The target is a PTS EIIA type-2 domain-containing protein.

Target sequence: MNIIFNSSLITLDVDCQTAEQAIERAGELLVKAQLCTDDYVSAMKQVYQNFGAYIVLDNAIAMPHARPEHGAKATGFSIITLKNPIEFGNEDFDPVTVVVAIVSNELDAHVDLIQLIATLIENDLVSVAQRSTTPQSLVNFVEPFIIKNSKGDWRC

Starting minibinder sequence: SAEKILRILLKTLKLYLEMEGSVDPDLIEKFAKAAAEAMLEAIENPGKEQILEVDASNYSEEDREILEAFLRSIERHAAERGGKLRFIIN

Co-folded model of the target and the binder:
Amino acid sequence: MNIIFNSSLITLDVDCQTAEQAIERAGELLVKAQLCTDDYVSAMKQVYQNFGAYIVLDNAIAMPHARPEHGAKATGFSIITLKNPIEFGNEDFDPVTVVVAIVSNELDAHVDLIQLIATLIENDLVSVAQRSTTPQSLVNFVEPFIIKNSKGDWRC
Amino acid sequence: SAEKILRILLKTLKLYLEMEGSVDPDLIEKFAKAAAEAMLEAIENPGKEQILEVDASNYSEEDREILEAFLRSIERHAAERGGKLRFIIN
């Protein structure tokens, strides 16, 4: 499994006003990196419009995604942090400060990618991302988890 | 914890299945709850295999493939923690 992630897929302190704008900003990184089409970004916004708060997975973090047939080209994810916390509509976990947009072009890769993000959340991704001042510091945190997951090594 | 990772996996599975609108949301929720309970039971009682049947006869091919991928991942997570859990997909 090849999960694409690097500093070009990170933007810190994004200044936006709404959840849809945040999803757009995270999705633009995926498009620029050739992981998906603009149609996929539109699909992620549609999922948010239909299912709202459900994409907020845990305290302060949302994971926009859509089904692969709506324009997925590769497997990877983007991370943005928000300059101002945004209400996504989840009574338990709002406001959101970290948005991780995921995309996968293979069904087995879907589960592995979601499992990776869940593992990162369990290992304080939100706190680390909020404190990061450069994209490279966040890459340094995330990258060891990608190597372990892609090899099928132990996760905790 | 195993519980948080499982919650996120099942929440995401539920969302994928609801995106198409072909599966009754109440049935998805009942299944997600049953799967979570079965995994926790399998971990707590490693000598006994937990078996859950899943009726996927009305699923589209794409929904069925996503369901199978998630269920195999959940079985693997149980096995990694010493549990025995098996989903039978109809």

All structures here are computed, and each change in binding reflects how a structure prediction model rates that mutant's interface, not a measurement.

## Mutant 1

Q: The starting binder is the first template. What do K11F, I66V and A69V do to it?

A: Predicted affinity is lower, so the template stays. Binder K11 lies against target Y54 and hydrogen-bonds to the V56 backbone, while binder I66 meets target L107 and binder A69 only grazes the surface. The mutant cannot be placed reliably on the target, leaving the cause open.

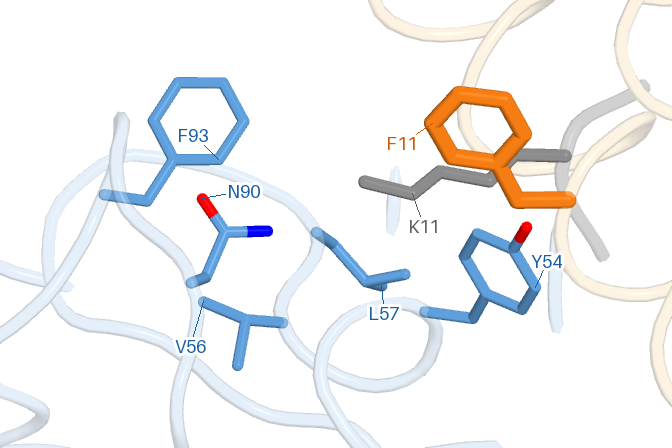
K11F near target Y54, V56 and L57, with the old side chain gray, the new one orange and target residues blue. The close-ups each come from a single predicted structure, whose polar contacts are dashed; some don't hold up in repeat predictions, and the text doesn't count them.

## Mutant 2

Q: How does the binder fare with T12R, E20G and E44K?

A: It is predicted to bind more weakly, and no dependable bound arrangement emerges. In the template, T12 sits against target H65 and I114, E20 forms a salt bridge with target R67, and E44 makes no lasting contact. Crowding by the long, charged arginine or loss of the bridge could be responsible.

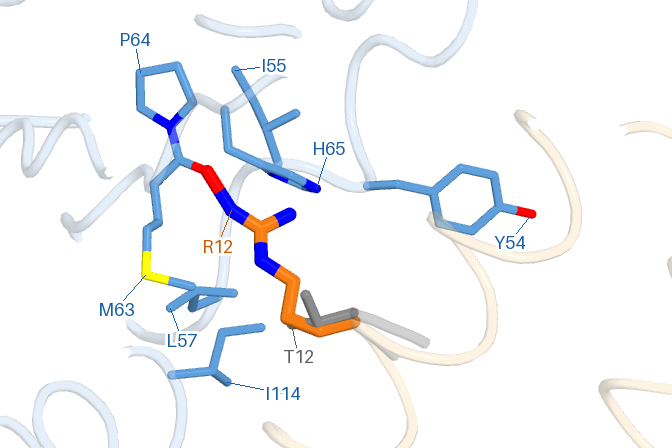
T12R among target L57, M63, H65 and I114.

## Mutant 3

Q: What follows from T12V with E65M?

A: Predicted affinity is about the same, and the template is kept. Valine is close to threonine in size and retains its contacts with target H65 and I114. Binder position 65 only brushes target L107 either way. Elsewhere, binder R7 and K11 lose their hydrogen bonds to the target backbone.

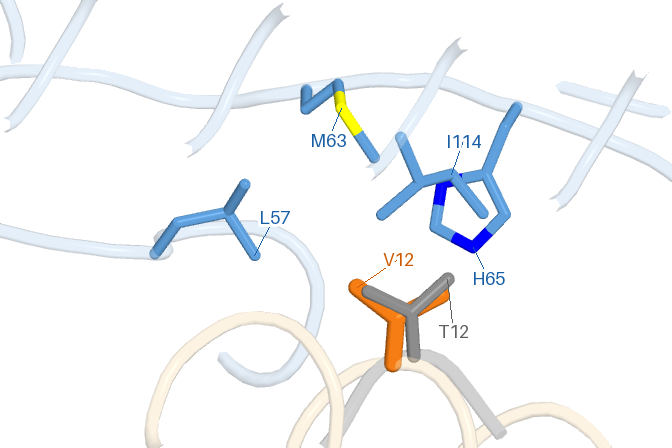
T12V beside target L57, M63, H65 and I114.

## Mutant 4

Q: What is the effect of K4R, Y16D and E18L, all in helix 1?

A: Predicted affinity is much higher, and this mutant becomes the template. Binder R4 keeps the salt bridge to target D58 and adds one to E122. Binder Y16 rests on target H65, R67 and H110, whereas the compact D16 hydrogen-bonds to both histidines. Binder L18 extends a contact with target F51 to Y54, an aromatic surface that plausibly prefers leucine to a charge. Binder D63 loses its bridge to target R67. No single mutation can be credited.

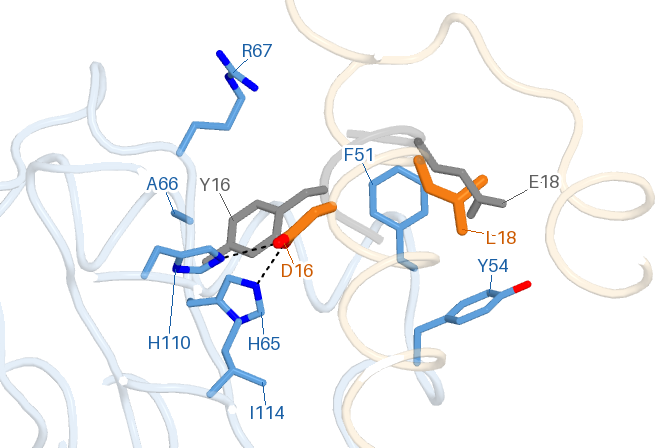
Y16D and E18L with target F51, Y54, H65 and H110.

## Mutant 5

Q: What happens with D16P and L18E?

A: This mutant is predicted to bind far more weakly, and its position on the target is uncertain. Proline cannot make the aspartate's hydrogen bonds to target H65 and H110, and may distort helix 1. Glutamate puts a charge back beside target F51 and Y54. Either could contribute.

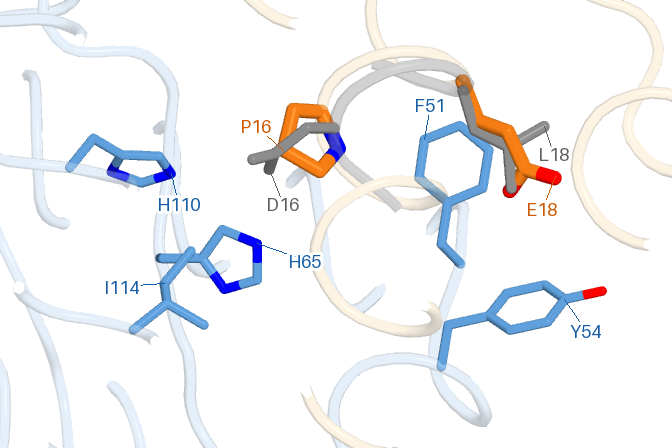
D16P and L18E near target F51, Y54, H65 and H110.

## Mutant 6

Q: How do K11Q, F70H and E80Q change things?

A: The binder is predicted to bind more tightly, and all three enter the template. Binder Q11 stays against target Y54 and hydrogen-bonds to its backbone, where the lysine bonds to that of V56. Binder H70 keeps target V111 but gives up I114, and position 80 shifts from target R155 to W154. Binder R7 also gains contact with target F93, and binder T12 with target L57, so the benefit may be spread around.

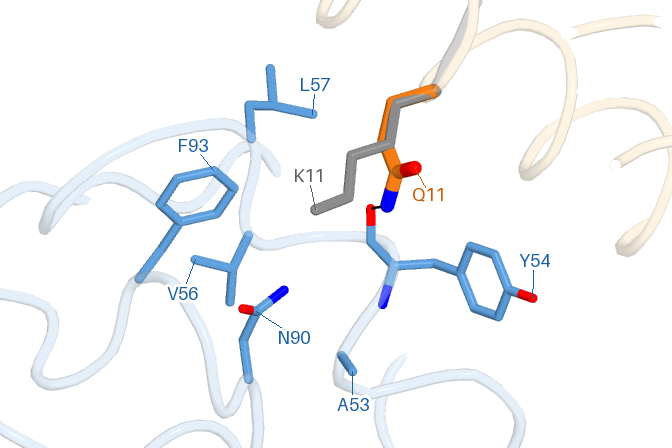
K11Q beside target Y54, V56, L57 and F93.

## Mutant 7

Q: What comes of L15Q, M19I and Q80N?

A: Predicted affinity is lower. Glutamine at binder position 15 keeps target I55 and H65 but loses the rings of F51 and Y54. Isoleucine at 19 keeps target V47 and R67 but loses H65 and A66, and the shorter N80 no longer reaches target W154. Thinner nonpolar packing is a likely cause, despite some new contacts elsewhere.

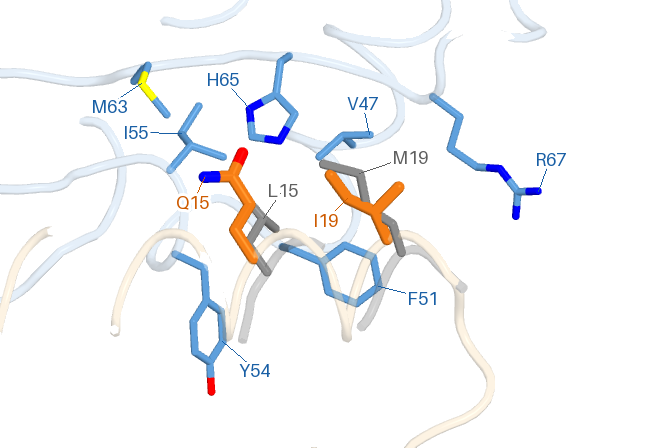
L15Q and M19I with target V47, F51, Y54, H65 and R67.

## Mutant 8

Q: How does the template respond to R4H, T12W and Q80V?

A: Predicted affinity is far lower. Binder W12 reaches beyond target L57 and I114 to M63, H65, I102 and I117, but binder R7, I8 and Q11 each lose an interaction, suggesting that the large ring displaces helix 1. Binder H4 trades the salt bridge with target D58 for hydrogen bonds to D58 and E122, and binder V80 touches target W154 and R155. Extra contacts need not mean a better fit.

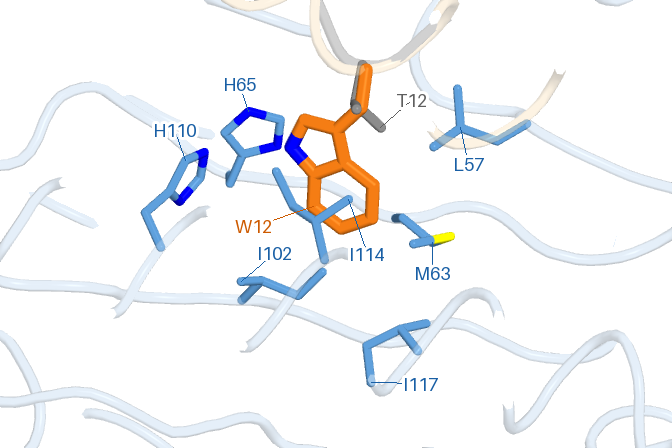
T12W among target L57, M63, H65, I102, I114 and I117.

## Mutant 9

Q: What do T12M, L15Y and E20Y do together?

A: The mutant is predicted to bind more weakly. Binder M12 adds target M63. Binder Y15 gains target V47 and a hydrogen bond to the H65 backbone, but leaves F51. Binder Y20 lies against target R67 without the glutamate's salt bridge, and binder E62 comes near the like-charged target E69. These costs may outweigh the added packing.

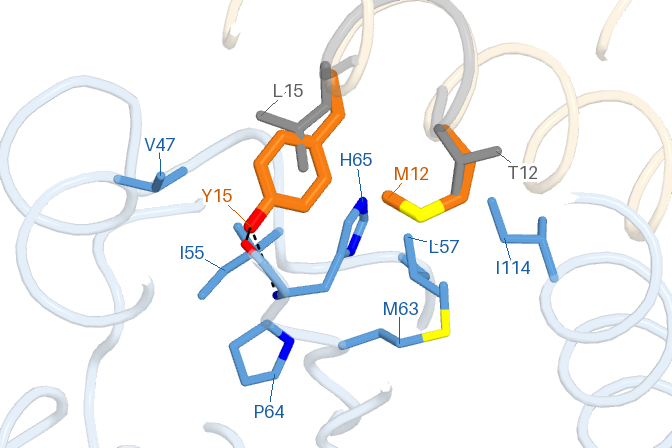
L15Y and T12M near target V47, L57, M63, H65 and I114.

## Mutant 10

Q: What if L15Y comes with L9R and H70F?

A: Predicted affinity is again lower. Binder Y15 makes the same exchange of target F51 for V47, while binder Q11 loses hold of target Y54. Binder R9 adds a hydrogen bond to target Q115, and binder F70 adds target H110 and I114. Tyrosine at 15 is a suspect, being shared with the previous mutant, but it is not tested alone.

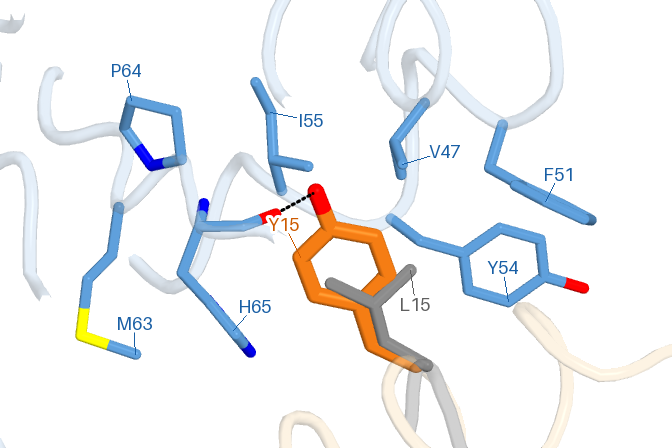
L15Y beside target V47, F51, Y54, I55 and H65.

## Mutant 11

Q: What is the result of Y59F and H77F?

A: Predicted affinity is higher, and both mutations are carried forward in the template. The contacts do not explain why. Binder position 59 lies in a loop with no persistent target contact before or after, and F77 in helix 3 only skims target Q115, which the histidine touches more fully.

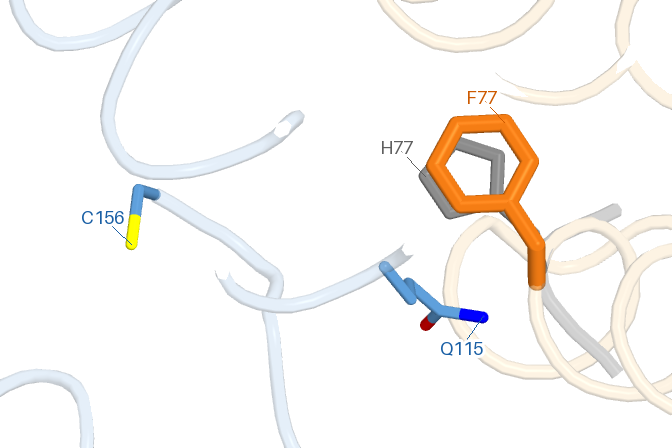
H77F with target Q115 and C156.

## Mutant 12

Q: How does the pair T12V and S73G fare?

A: Predicted affinity is essentially unchanged, so neither is adopted. Binder V12 keeps target L57 and I114 and adds M63, again suggesting that the threonine hydroxyl is dispensable. Glycine at 73 gives up serine's contact with target V111 and its side-chain hydrogen bond to Q115, though a backbone bond to Q115 remains.

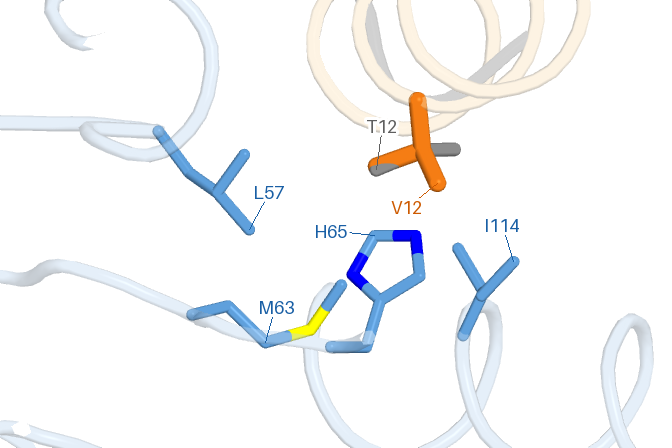
T12V near target L57, M63, H65 and I114.

## Mutant 13

Q: What happens with I5W, I8D and T12F?

A: The binder is predicted to bind much more weakly. Both isoleucines lie on target A118 in the template, and neither replacement does. Binder D8 also loses target I121 and brings a negative charge toward D58, although it hydrogen-bonds to that residue's backbone. Binder F12 adds target M63 and H65, while binder S1, R4 and R7 each lose a polar link. The start of helix 1 probably no longer sits snugly.

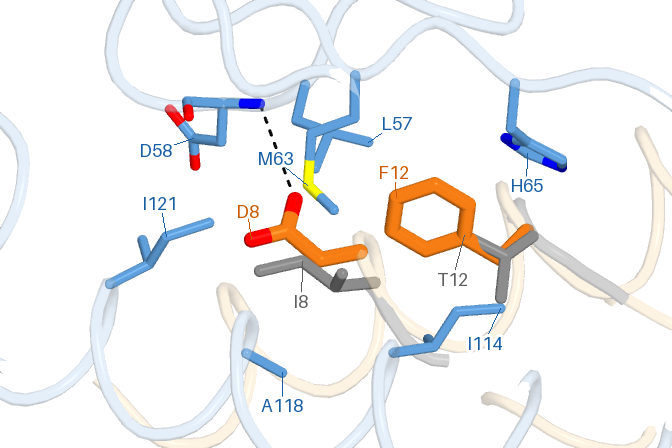
T12F and I8D among target L57, D58, H65, I114, A118 and I121.

## Mutant 14

Q: What do two methionines, R4M and F77M, do?

A: The mutant is predicted to bind about as tightly as the template, which stays. Binder M4 exchanges salt bridges to target D58 and E122 for packing against I121 and E122, and binder M77 settles against target Q115. The new packing may offset the lost charge pairs.

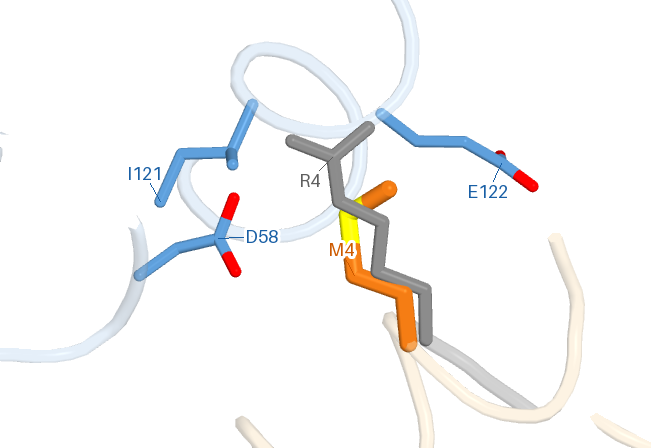
R4M beside target D58, I121 and E122.

## Mutant 15

Q: How do I66V, R76Y and Q80M, all in helix 3, affect the binder?

A: Predicted affinity holds roughly level, and the template is retained. Binder Y76 gives up the salt bridge to target D112 but lies against G152 and W154, hydrogen-bonding to the G152 backbone. Binder M80 leaves target W154, and position 66 is marginal with either residue. One set of contacts seems to stand in for another.

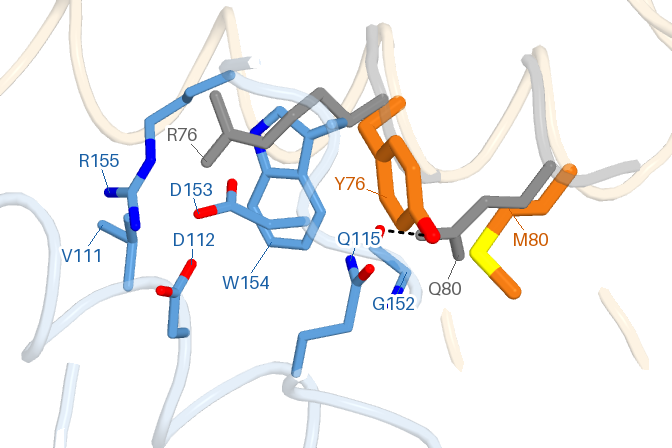
R76Y and Q80M with target D112, Q115, G152 and W154.

## Mutant 16

Q: What follows from Q11E, E20K and A79I?

A: There is little change in predicted affinity, and none is adopted. Binder E11 loses the hydrogen bonds to the backbone of target Y54 and V56, and binder K20 puts a positive charge beside target R67 in place of a salt bridge. Position 79 stays off the interface. These contacts look less favorable and do not account for the outcome.

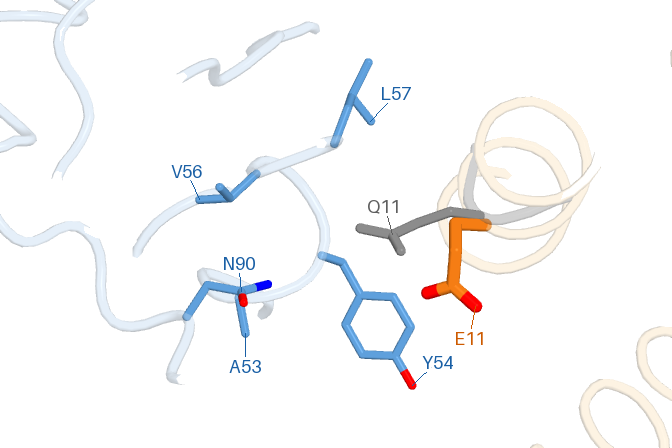
Q11E near target Y54, V56 and L57.

## Mutant 17

Q: What is the effect of R4S, D16E and E65K?

A: Predicted affinity is lower. Binder S4 loses the salt bridges to target D58 and E122 without the packing that methionine offers. Binder E16 still hydrogen-bonds to target H65 and H110, but its extra length may shift the helix, since binder T12 loses target L57 and binder L15 loses target I55 and H65. Binder position 65 remains peripheral.

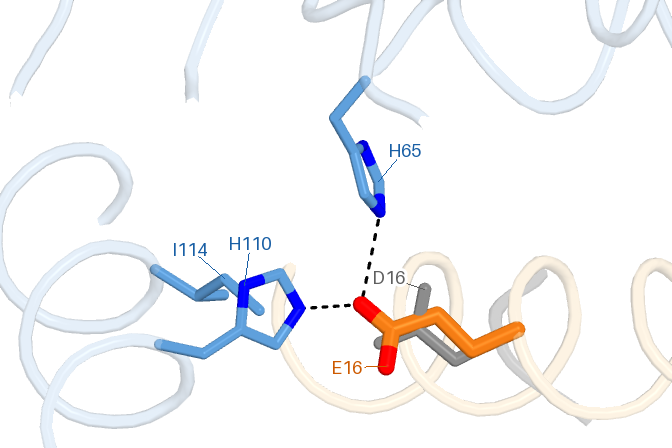
D16E beside target H65, H110 and I114.

## What the target wants

The best design is mutant 11, which carries K4R, K11Q, Y16D, E18L, Y59F, F70H, H77F and E80Q. Its predicted affinity is far higher than the starting binder's, and its interface is modelled with confidence.

Final sequence: SAERILRILLQTLKLDLLMEGSVDPDLIEKFAKAAAEAMLEAIENPGKEQILEVDASNFSEEDREILEAHLRSIERFAAQRGGKLRFIIN

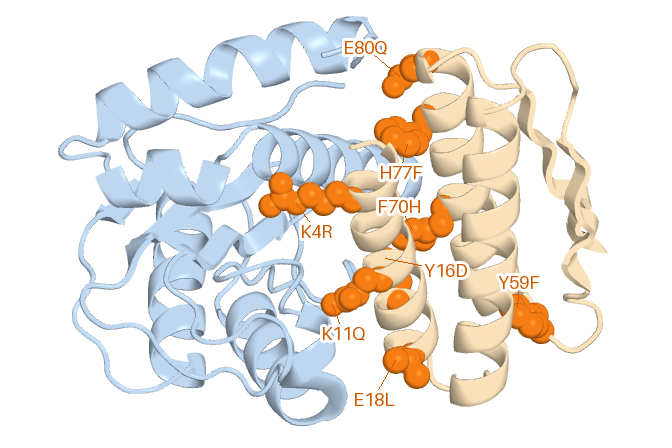
The whole final complex, with the target pale blue, the binder pale orange and side chains that differ from the start as orange spheres.

Helix 1 carries most of the interface, though preferences at single positions are inferences from grouped mutations. The predictions favor aliphatic residues at binder positions 5, 8 and 9, against target L57, I114, A118 and I121, and binder L15, L18 and M19 around target F51 and Y54. Between these patches they favor a small threonine or valine at 12. Aspartate at 16 suits target H65 and H110. At 4 they favor a long side chain, either arginine pairing with target D58 and E122 or methionine packing nearby.

Helix 3 adds more adaptable contacts with target L107, V111, D112, Q115 and W154, and the polar links from binder Q11 and E20 also appear replaceable. The predictions disfavor designs with a large residue at 12, proline at 16, glutamine or tyrosine at 15, or an acid at the nonpolar positions 8 and 18.